# Editing a minibinder against a bacterial orphan protein

The target is an orphan protein from bacteria.

Target sequence: MAITKEQWQQLEDEMTSFMVNVRFSYQGHELSITRCRDGESKTVLAVYIDGAIQGKWMTQIKNLAEDAPQILPEVWCHKTISRYKPKDIAEIEKIYGKRRAKKAYPNLHDKLVWLSPYYSKASVLCRQFKKLKGLEITKAACLTIDPVLSLP

Starting binder sequence: RKLTPEIREAIRRSRPRMLAFFEDAGSRDAAEFREALRAEDVEGIFEFLVGYGAVDELLRRDARARAQ

The predicted pose of the binder on its target:
């Protein structure tokens, strides 16, 4: 059954709170969403695939680890980073001139996409997960009726 | 932020629900919070809430629960 607009709003509200315990099933994998700290007084949402986050999976998307779950690029966050820092681009162009810099470094202005299990905003996670066909909710506190929690 | 008597009581009232919610959460942060909840370590619970930026959310949830 497809997740409804109402269910997505409830999931987003839960994922915005500090009390997050959401699980999905997707293509035979379990996805678990929780909050974890990201410095002082800041948190992020973390996406576990079959209970795991492995540092070796945090790679460029085009260099996906060979043992990474195949769904990982669909469910982890995409972080776009410039191949070269602006300071380095300026220095290279100063040394070579723009024409020769492009010839020597054809990828000088390229962007790289890195994979991260961490989303800083629930709305971004929900927007990405809405694209997943066959995604099913297997656990969410917001979808359990509790007289205390059901009041506005 | 300071651990006032108001916040202390809100933590105490909310502890059973927080403990039930976090019992099966898998993150390291959840495990540390769970231990503080089990131990009734009000200062540890407070420090966790401060680190999560969640003290005001706790107070809102507590106020909503008391209004019922």
């Amino acid at each position: 059954m497809a997740i409804t607009k109402e269910q997505w709003q409830q999931l987003e509200d839960e994922m915005t709170s500090f009390m997050v315990n959401v699980r999905f099933s997707y293509q035979g994998h379990e996805l678990s969403i929780t909050r974890c700290r990201d410095g002082e007084s800041k948190t992020v949402l973390a996406v576990y695939i079959d209970g795991a986050i492995q540092g070796k999976w945090m790679t460029q998307i085009k260099n996906l680890a060979e043992d990474a779950p195949q769904i990982l690029p669909e469910v982890w966050c995409h972080k776009t980073i410039s191949r070269y820092k602006p300071k380095d681009i300026a220095e290279i162009e100063k040394i070579y001139g723009k024409r020769r810099a492009k010839k020597a470094y054809p990828n000088l202005h390229d962007k790289l996409v890195w994979l991260s299990p961490y989303y800083s905003k629930a709305s971004v996670l929900c927007r990405q997960f809405k694209k997943l066909k066959g995604l099913e909710i297997t656990k969410a506190a917001c979808l359990t009726i509790d007289p205390v929690l059901s009041l506005p | 932020r300071k651990l006032t008597p108001e916040i202390r009581e809100a933590i105490r009232r909310s502890r059973p629900r927080m403990l039930a919610f976090f019992e099966d959460a898998g993150s390291r942060d959840a495990a540390e919070f769970r231990e503080a909840l089990r131990a009734e370590d009000v200062e540890g619970i407070f420090e966790f809430l401060v680190g999560y930026g969640a003290v005001d959310e706790l107070l809102r949830r507590d106020a909503r629960a008391r209004a019922q």

All structures and outcomes here are computed predictions, not experimental measurements.

## Trial 1: A54I + A65L

In the binder's fourth helix, A54 rests against target F18 and A65 grazes target V148. The pair is predicted to make the binder inferior to the reference, meaning the best design so far, here the starting sequence. The variant cannot be placed reliably on the target. Larger side chains may crowd this face, though neither edit is tested alone.

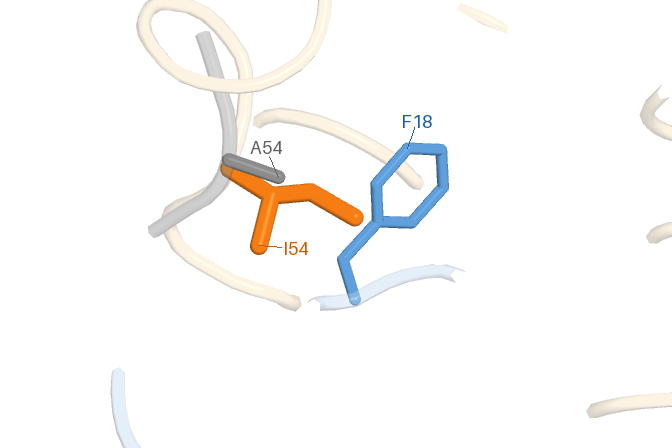
A54I beside target F18, with the old side chain gray, the new one orange and the target blue. These views use one predicted model apiece and draw its polar contacts as dashes; the text counts only contacts that most of the models share.

## Trial 2: F21W + Y52W

Binder F21, in the first helix, lies against target M19, V20, N21 and A141. Binder Y52, in the third, meets target R35, C36, R37 and T43, hydrogen bonding to the R35 backbone. This variant is expected to bind less tightly than the reference. No dependable binding arrangement emerges, perhaps because tryptophan's double ring is too bulky for one or both sites.

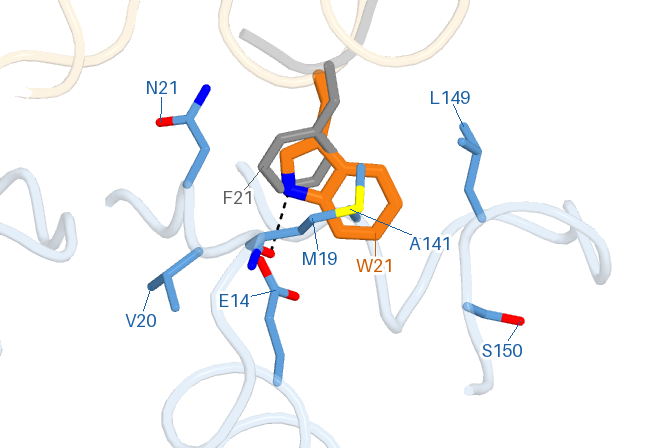
F21W among target residues including M19, V20, N21 and A141.

## Trial 3: S27G + F48Y

Binder loop residue S27 skims target T34, R35 and Y48, while F48 in the binder's third helix has no regular partner. Relative to the reference, the edits seem to favor complex formation in the model, and both are kept.

G27 only brushes target Y48, and the new tyrosine only brushes target F18. Elsewhere, binder A25 gains contact with target N21, and binder R61 with target P152. The benefit may be indirect, with flexible glycine perhaps letting the loop settle, but either edit could be responsible.

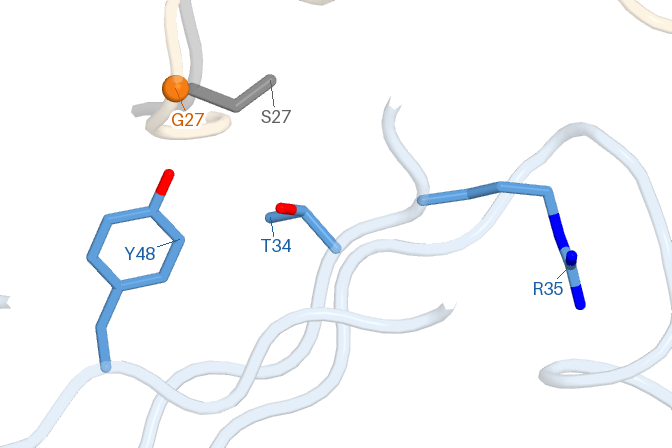
S27G near target T34, R35 and Y48.

## Trial 4: A25V

In the same binder loop, A25 sits against target N21. Predicted engagement of the target intensifies, and this variant becomes the reference. Valine still meets N21 and also reaches target T34, while binder F22 picks up target F18. Its two extra methyl groups probably fill spare room, outweighing lost hydrogen bonds from binder F21 and R64.

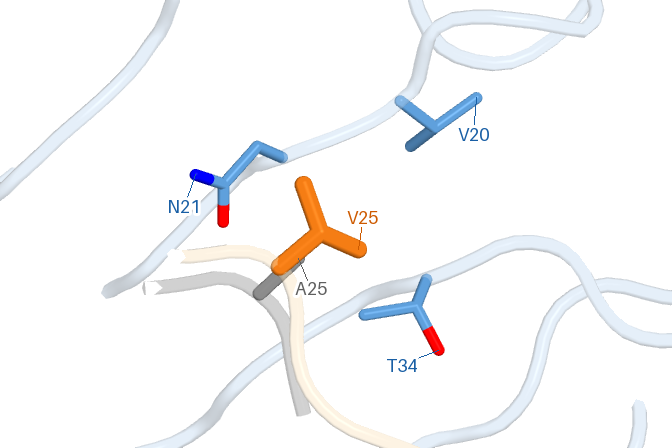
A25V with target V20, N21 and T34.

## Trial 5: D29W + F33S

In the binder's second helix, D29 touches target C36 and R37, forming a salt bridge with R37 and a hydrogen bond to its backbone. Binder F33 makes no lasting target contact. Computed binding trails the reference by a wide margin, and the variant's position is uncertain. Tryptophan cannot replace the charge pairing, and losing phenylalanine might also loosen the binder's own fold.

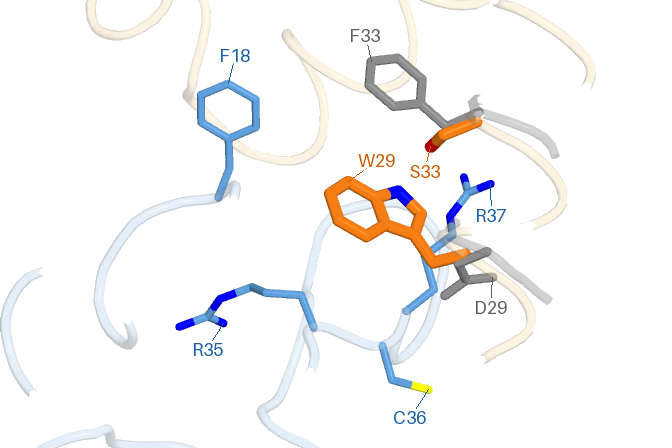
D29W + F33S with target F18, R35, C36 and R37.

## Trial 6: E57W + R60W

On the binder's fourth helix, E57 lies against target S17 and F18 and hydrogen bonds to the F18 backbone, while R60 has no consistent partner. The predicted result is far inferior to the reference. With no trustworthy complex to inspect, a plausible explanation is that two bulky rings fit poorly where flexible, charged side chains sat.

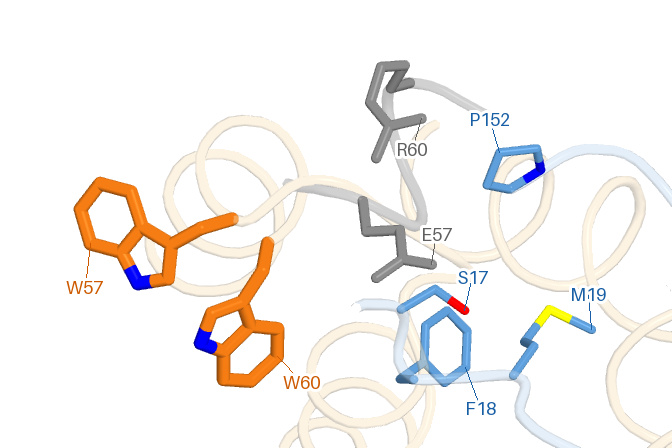
E57W + R60W laid onto the reference's pose, with target S17, F18, M19 and P152.

## Trial 7: F21M + L49A

Binder F21 now contacts target M19, V20, N21, A141 and L149, and L49 in the binder's third helix leans on target F18. The variant is modelled as binding much less tightly than the reference, and it finds no convincing placement. Both edits trim hydrophobic surface, which may leave too little to bury against the target.

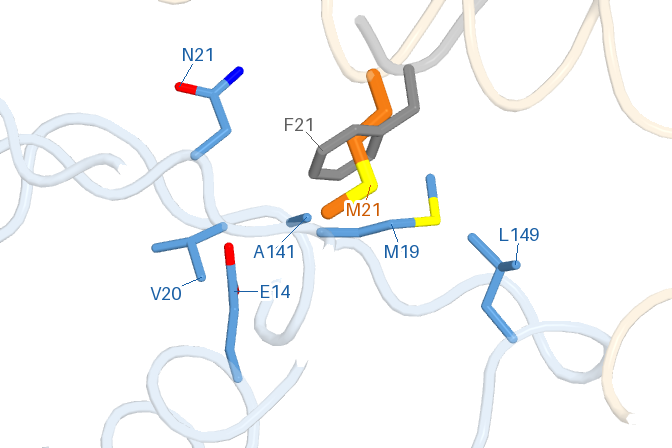
F21M amid target residues including M19, V20, N21 and L149.

## Trial 8: Y52M

Binder Y52 touches target F18, R35, C36, R37 and T43, and still hydrogen bonds to the R35 backbone. The edit is predicted to favor complex formation over the reference and is carried forward.

Methionine keeps the same neighbors without the hydrogen bond, and binder Y48 comes to rest on target R37. That bond thus appears dispensable, and a flexible nonpolar chain may follow this surface better than a rigid ring.

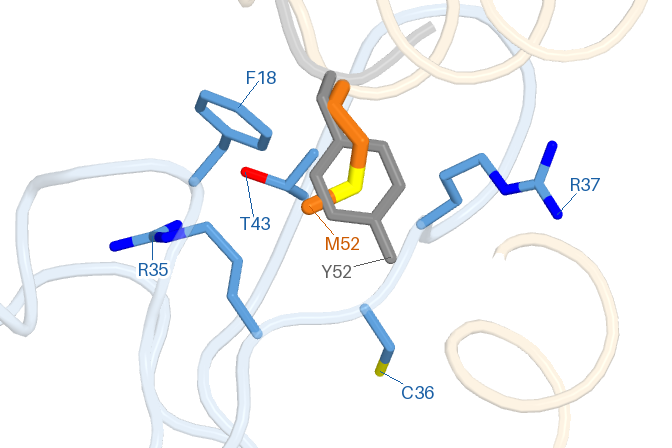
Y52M against target F18, R35, C36, R37 and T43.

## Trial 9: G51D + R61F

G51, in the binder's third helix, lightly touches target R37 and the stretch from E40 to T43. Binder R61, in the fourth, lies on target M19. Modelled engagement wanes compared with the reference.

Yet D51 gains a salt bridge to target R37 and F61 retains target M19, although binder M52 loses target C36. The contacts do not clearly explain the decline, but they show that a new salt bridge is no guarantee of improvement.

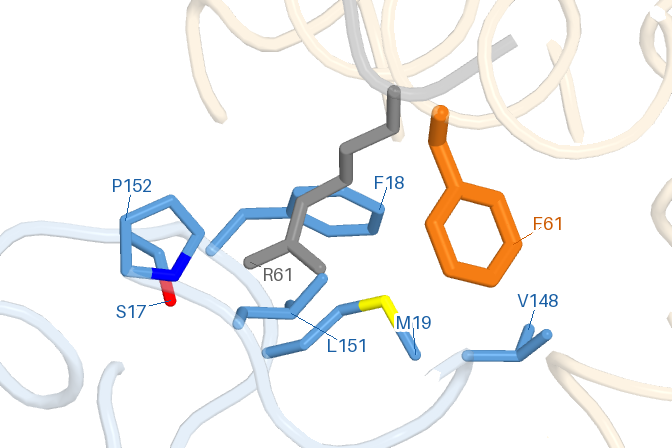
R61F near target residues including M19, V148, L151 and P152.

## Trial 10: D24L + E32P

Binder loop residue D24 hydrogen bonds with target N21 and R23 and pairs with positively charged target K139. E32, in the binder's second helix, forms a salt bridge with target R37. Predicted binding falls far behind the reference.

L24 merely grazes target N21 and R23, and P32 has no stable partner. Removing both acids from a basic surface is the likely cost, and proline may also distort the helix.

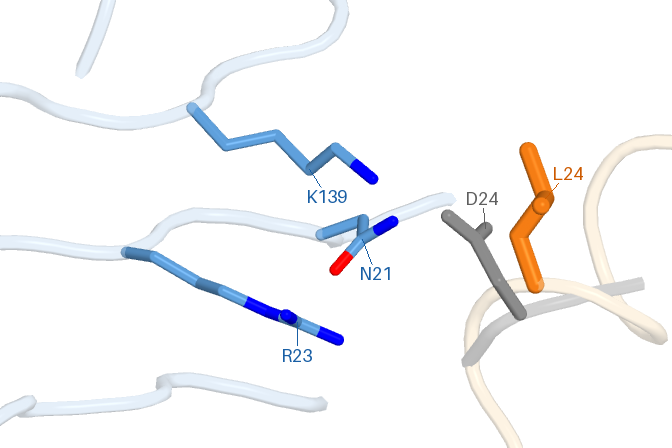
D24L with target N21, R23 and K139.

## Trial 11: R17E

R17, in the binder's first helix, rests on target V148. Reversing its charge leaves predicted binding on par with the reference, which stays in place. E17 just brushes target M19, and binder F21 loses target L149, suggesting that the lost contacts contribute little in this design.

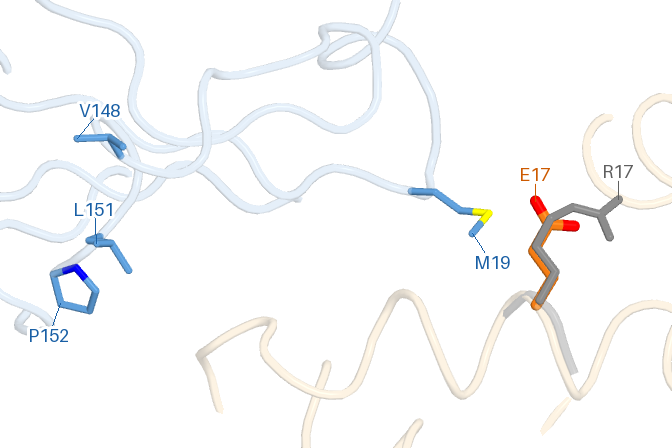
R17E with target M19, V148, L151 and P152.

## Trial 12: R64E

R64, in the binder's fourth helix, touches P152 at the end of the target chain. The variant is expected to bind about as tightly as the reference and is not adopted. E64 finds no lasting partner, and binder R17 and F21 lose target V148 and L149, respectively. The target's tail seems to be a secondary foothold here.

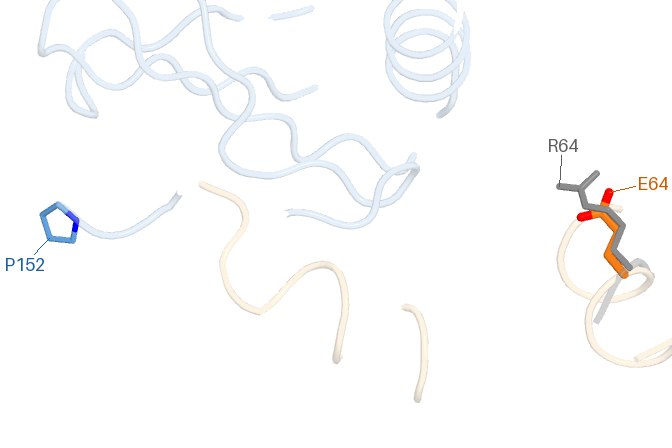
R64E beside target P152.

## Trial 13: G26Q + L49I

Binder loop residue G26 skims target T34, and binder L49 sits against target F18. In the model, the pair favors complex formation relative to the reference, and both edits stay.

Q26 reaches target Y48, while I49 preserves the hydrophobic contact with target F18. Binder R17 adds target L149, and binder R64 hydrogen bonds to the backbone of target P147 and V148. These gains may outweigh what binder F21 and M52 give up at target A141, C36 and T43, but the credit cannot be divided between the edits.

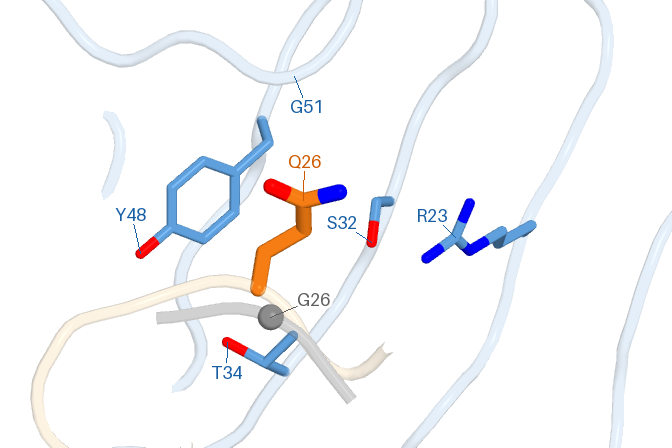
G26Q near target residues including S32, T34 and Y48.

## Trial 14: F22L + V25F

F22, in the binder's first helix, covers target F18 and M19, and binder V25 meets target N21 and T34. Computed engagement wanes sharply against the reference.

L22 keeps only a faint touch on target M19, F25 retains valine's partners, and binder R17 loses its hold on the target's tail. Leucine may be too small to replace the ring, or phenylalanine may overfill the space that suits valine.

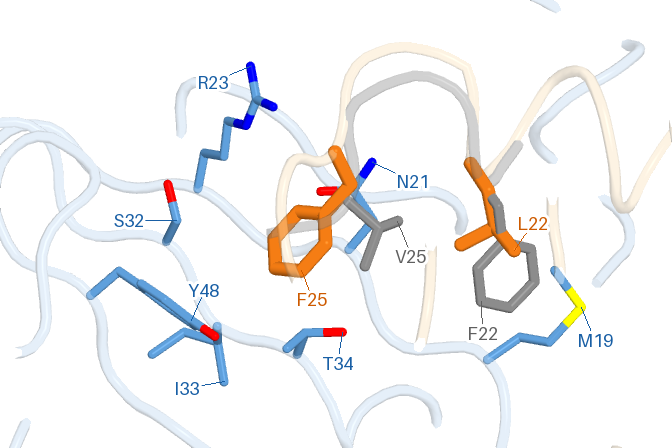
F22L + V25F with target residues including M19, N21 and T34.

## Trial 15: E57K + R60F

Binder E57 still meets target S17 and hydrogen bonds to the target F18 backbone, while binder R60 now bonds to the backbone of target P152. Expected binding trails the reference by a long way.

K57 touches target F18 and P152, but F60 has no regular contact, and both hydrogen bonds disappear. Binder M18 and F22 also lose target F18, so the cost probably combines lost polar bonds with poorer packing around that ring.

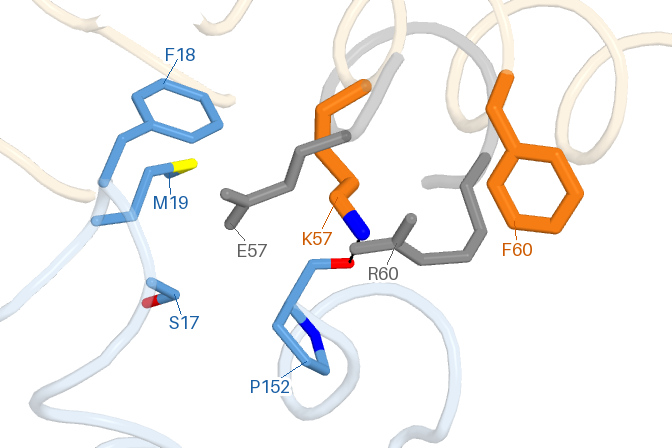
E57K + R60F with target S17, F18, M19 and P152.

## Trial 16: F21D

The ring of binder F21 spans target M19, V20, N21 and L149. This single edit is predicted to make the binder far inferior to the reference.

Aspartate keeps target M19 and bonds through its backbone to target N21, but gives up V20 and L149. Binder R17 and F22 lose contacts too. A short, charged side chain is costly to shield from water and likely suits this mostly nonpolar patch poorly.

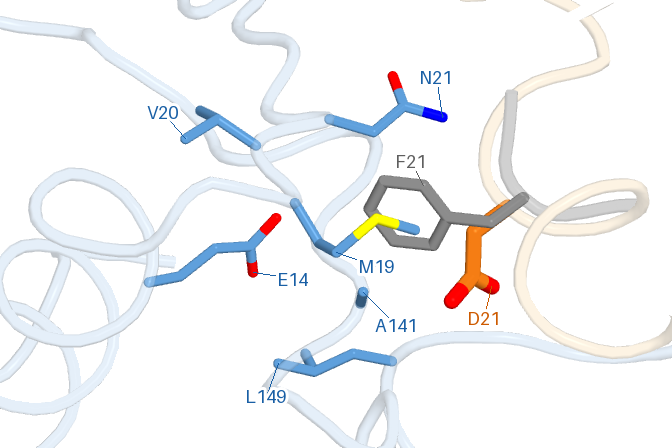
F21D among target residues including M19, V20, N21 and L149.

## Trial 17: A54G

The methyl group of binder A54 rests on target F18. Predicted binding resembles that of the reference, so alanine stays. Glycine scarcely reaches F18, and binder E32, Y48 and M52 lose interactions with target R37. Gains at target S17, C36 and T43 may compensate.

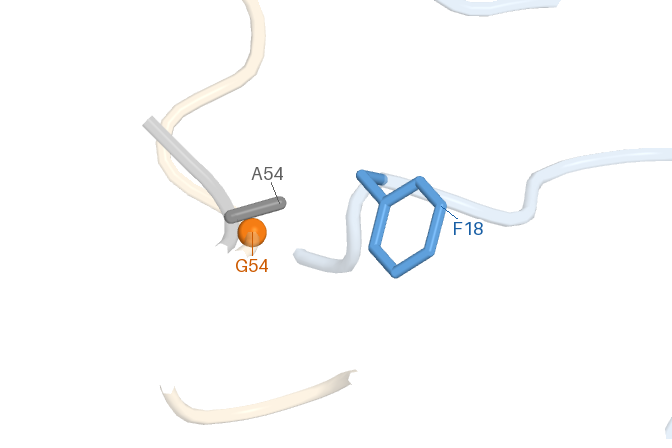
A54G beside target F18.

## What this target wants

The best design carries A25V + G26Q + S27G + F48Y + L49I + Y52M. It is predicted to bind far better than the start, and its interface is modelled with confidence.

Final binder sequence: RKLTPEIREAIRRSRPRMLAFFEDVQGRDAAEFREALRAEDVEGIFEYIVGMGAVDELLRRDARARAQ

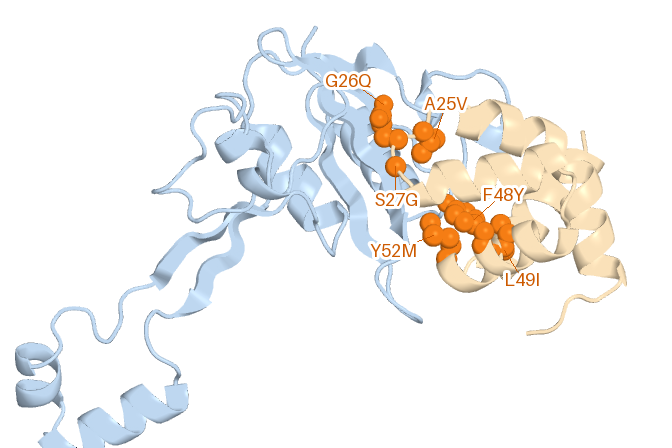
The final complex, with the target pale blue, the binder pale orange and side chains that differ from the start as orange spheres.

The predictions favor hydrophobic cover over target F18, M19 and V20. Binder F21 has the clearest support, while paired edits point to phenylalanine at 22 and a sizable aliphatic residue at 49. Methionine is preferred to tyrosine at binder position 52, and valine to alanine at 25, ideally followed by the Q26 and G27 of the best design.

Around that center, the models favor acidic binder residues facing basic target ones: D24 toward target R23 and K139, and D29 and E32 toward target R37. Binder E57, with its hydrogen bond to the target backbone, also looks worth keeping, though the evidence for all four comes from paired edits.

Binder positions 17 and 64 tolerate charge reversal where tested, and 54 accepts alanine or glycine. The predictions argue against aspartate at 21 and, less directly, against removing the interface acids, putting proline in the second helix, or adding bulk with phenylalanine at 25, isoleucine at 54 or tryptophan at established contacts.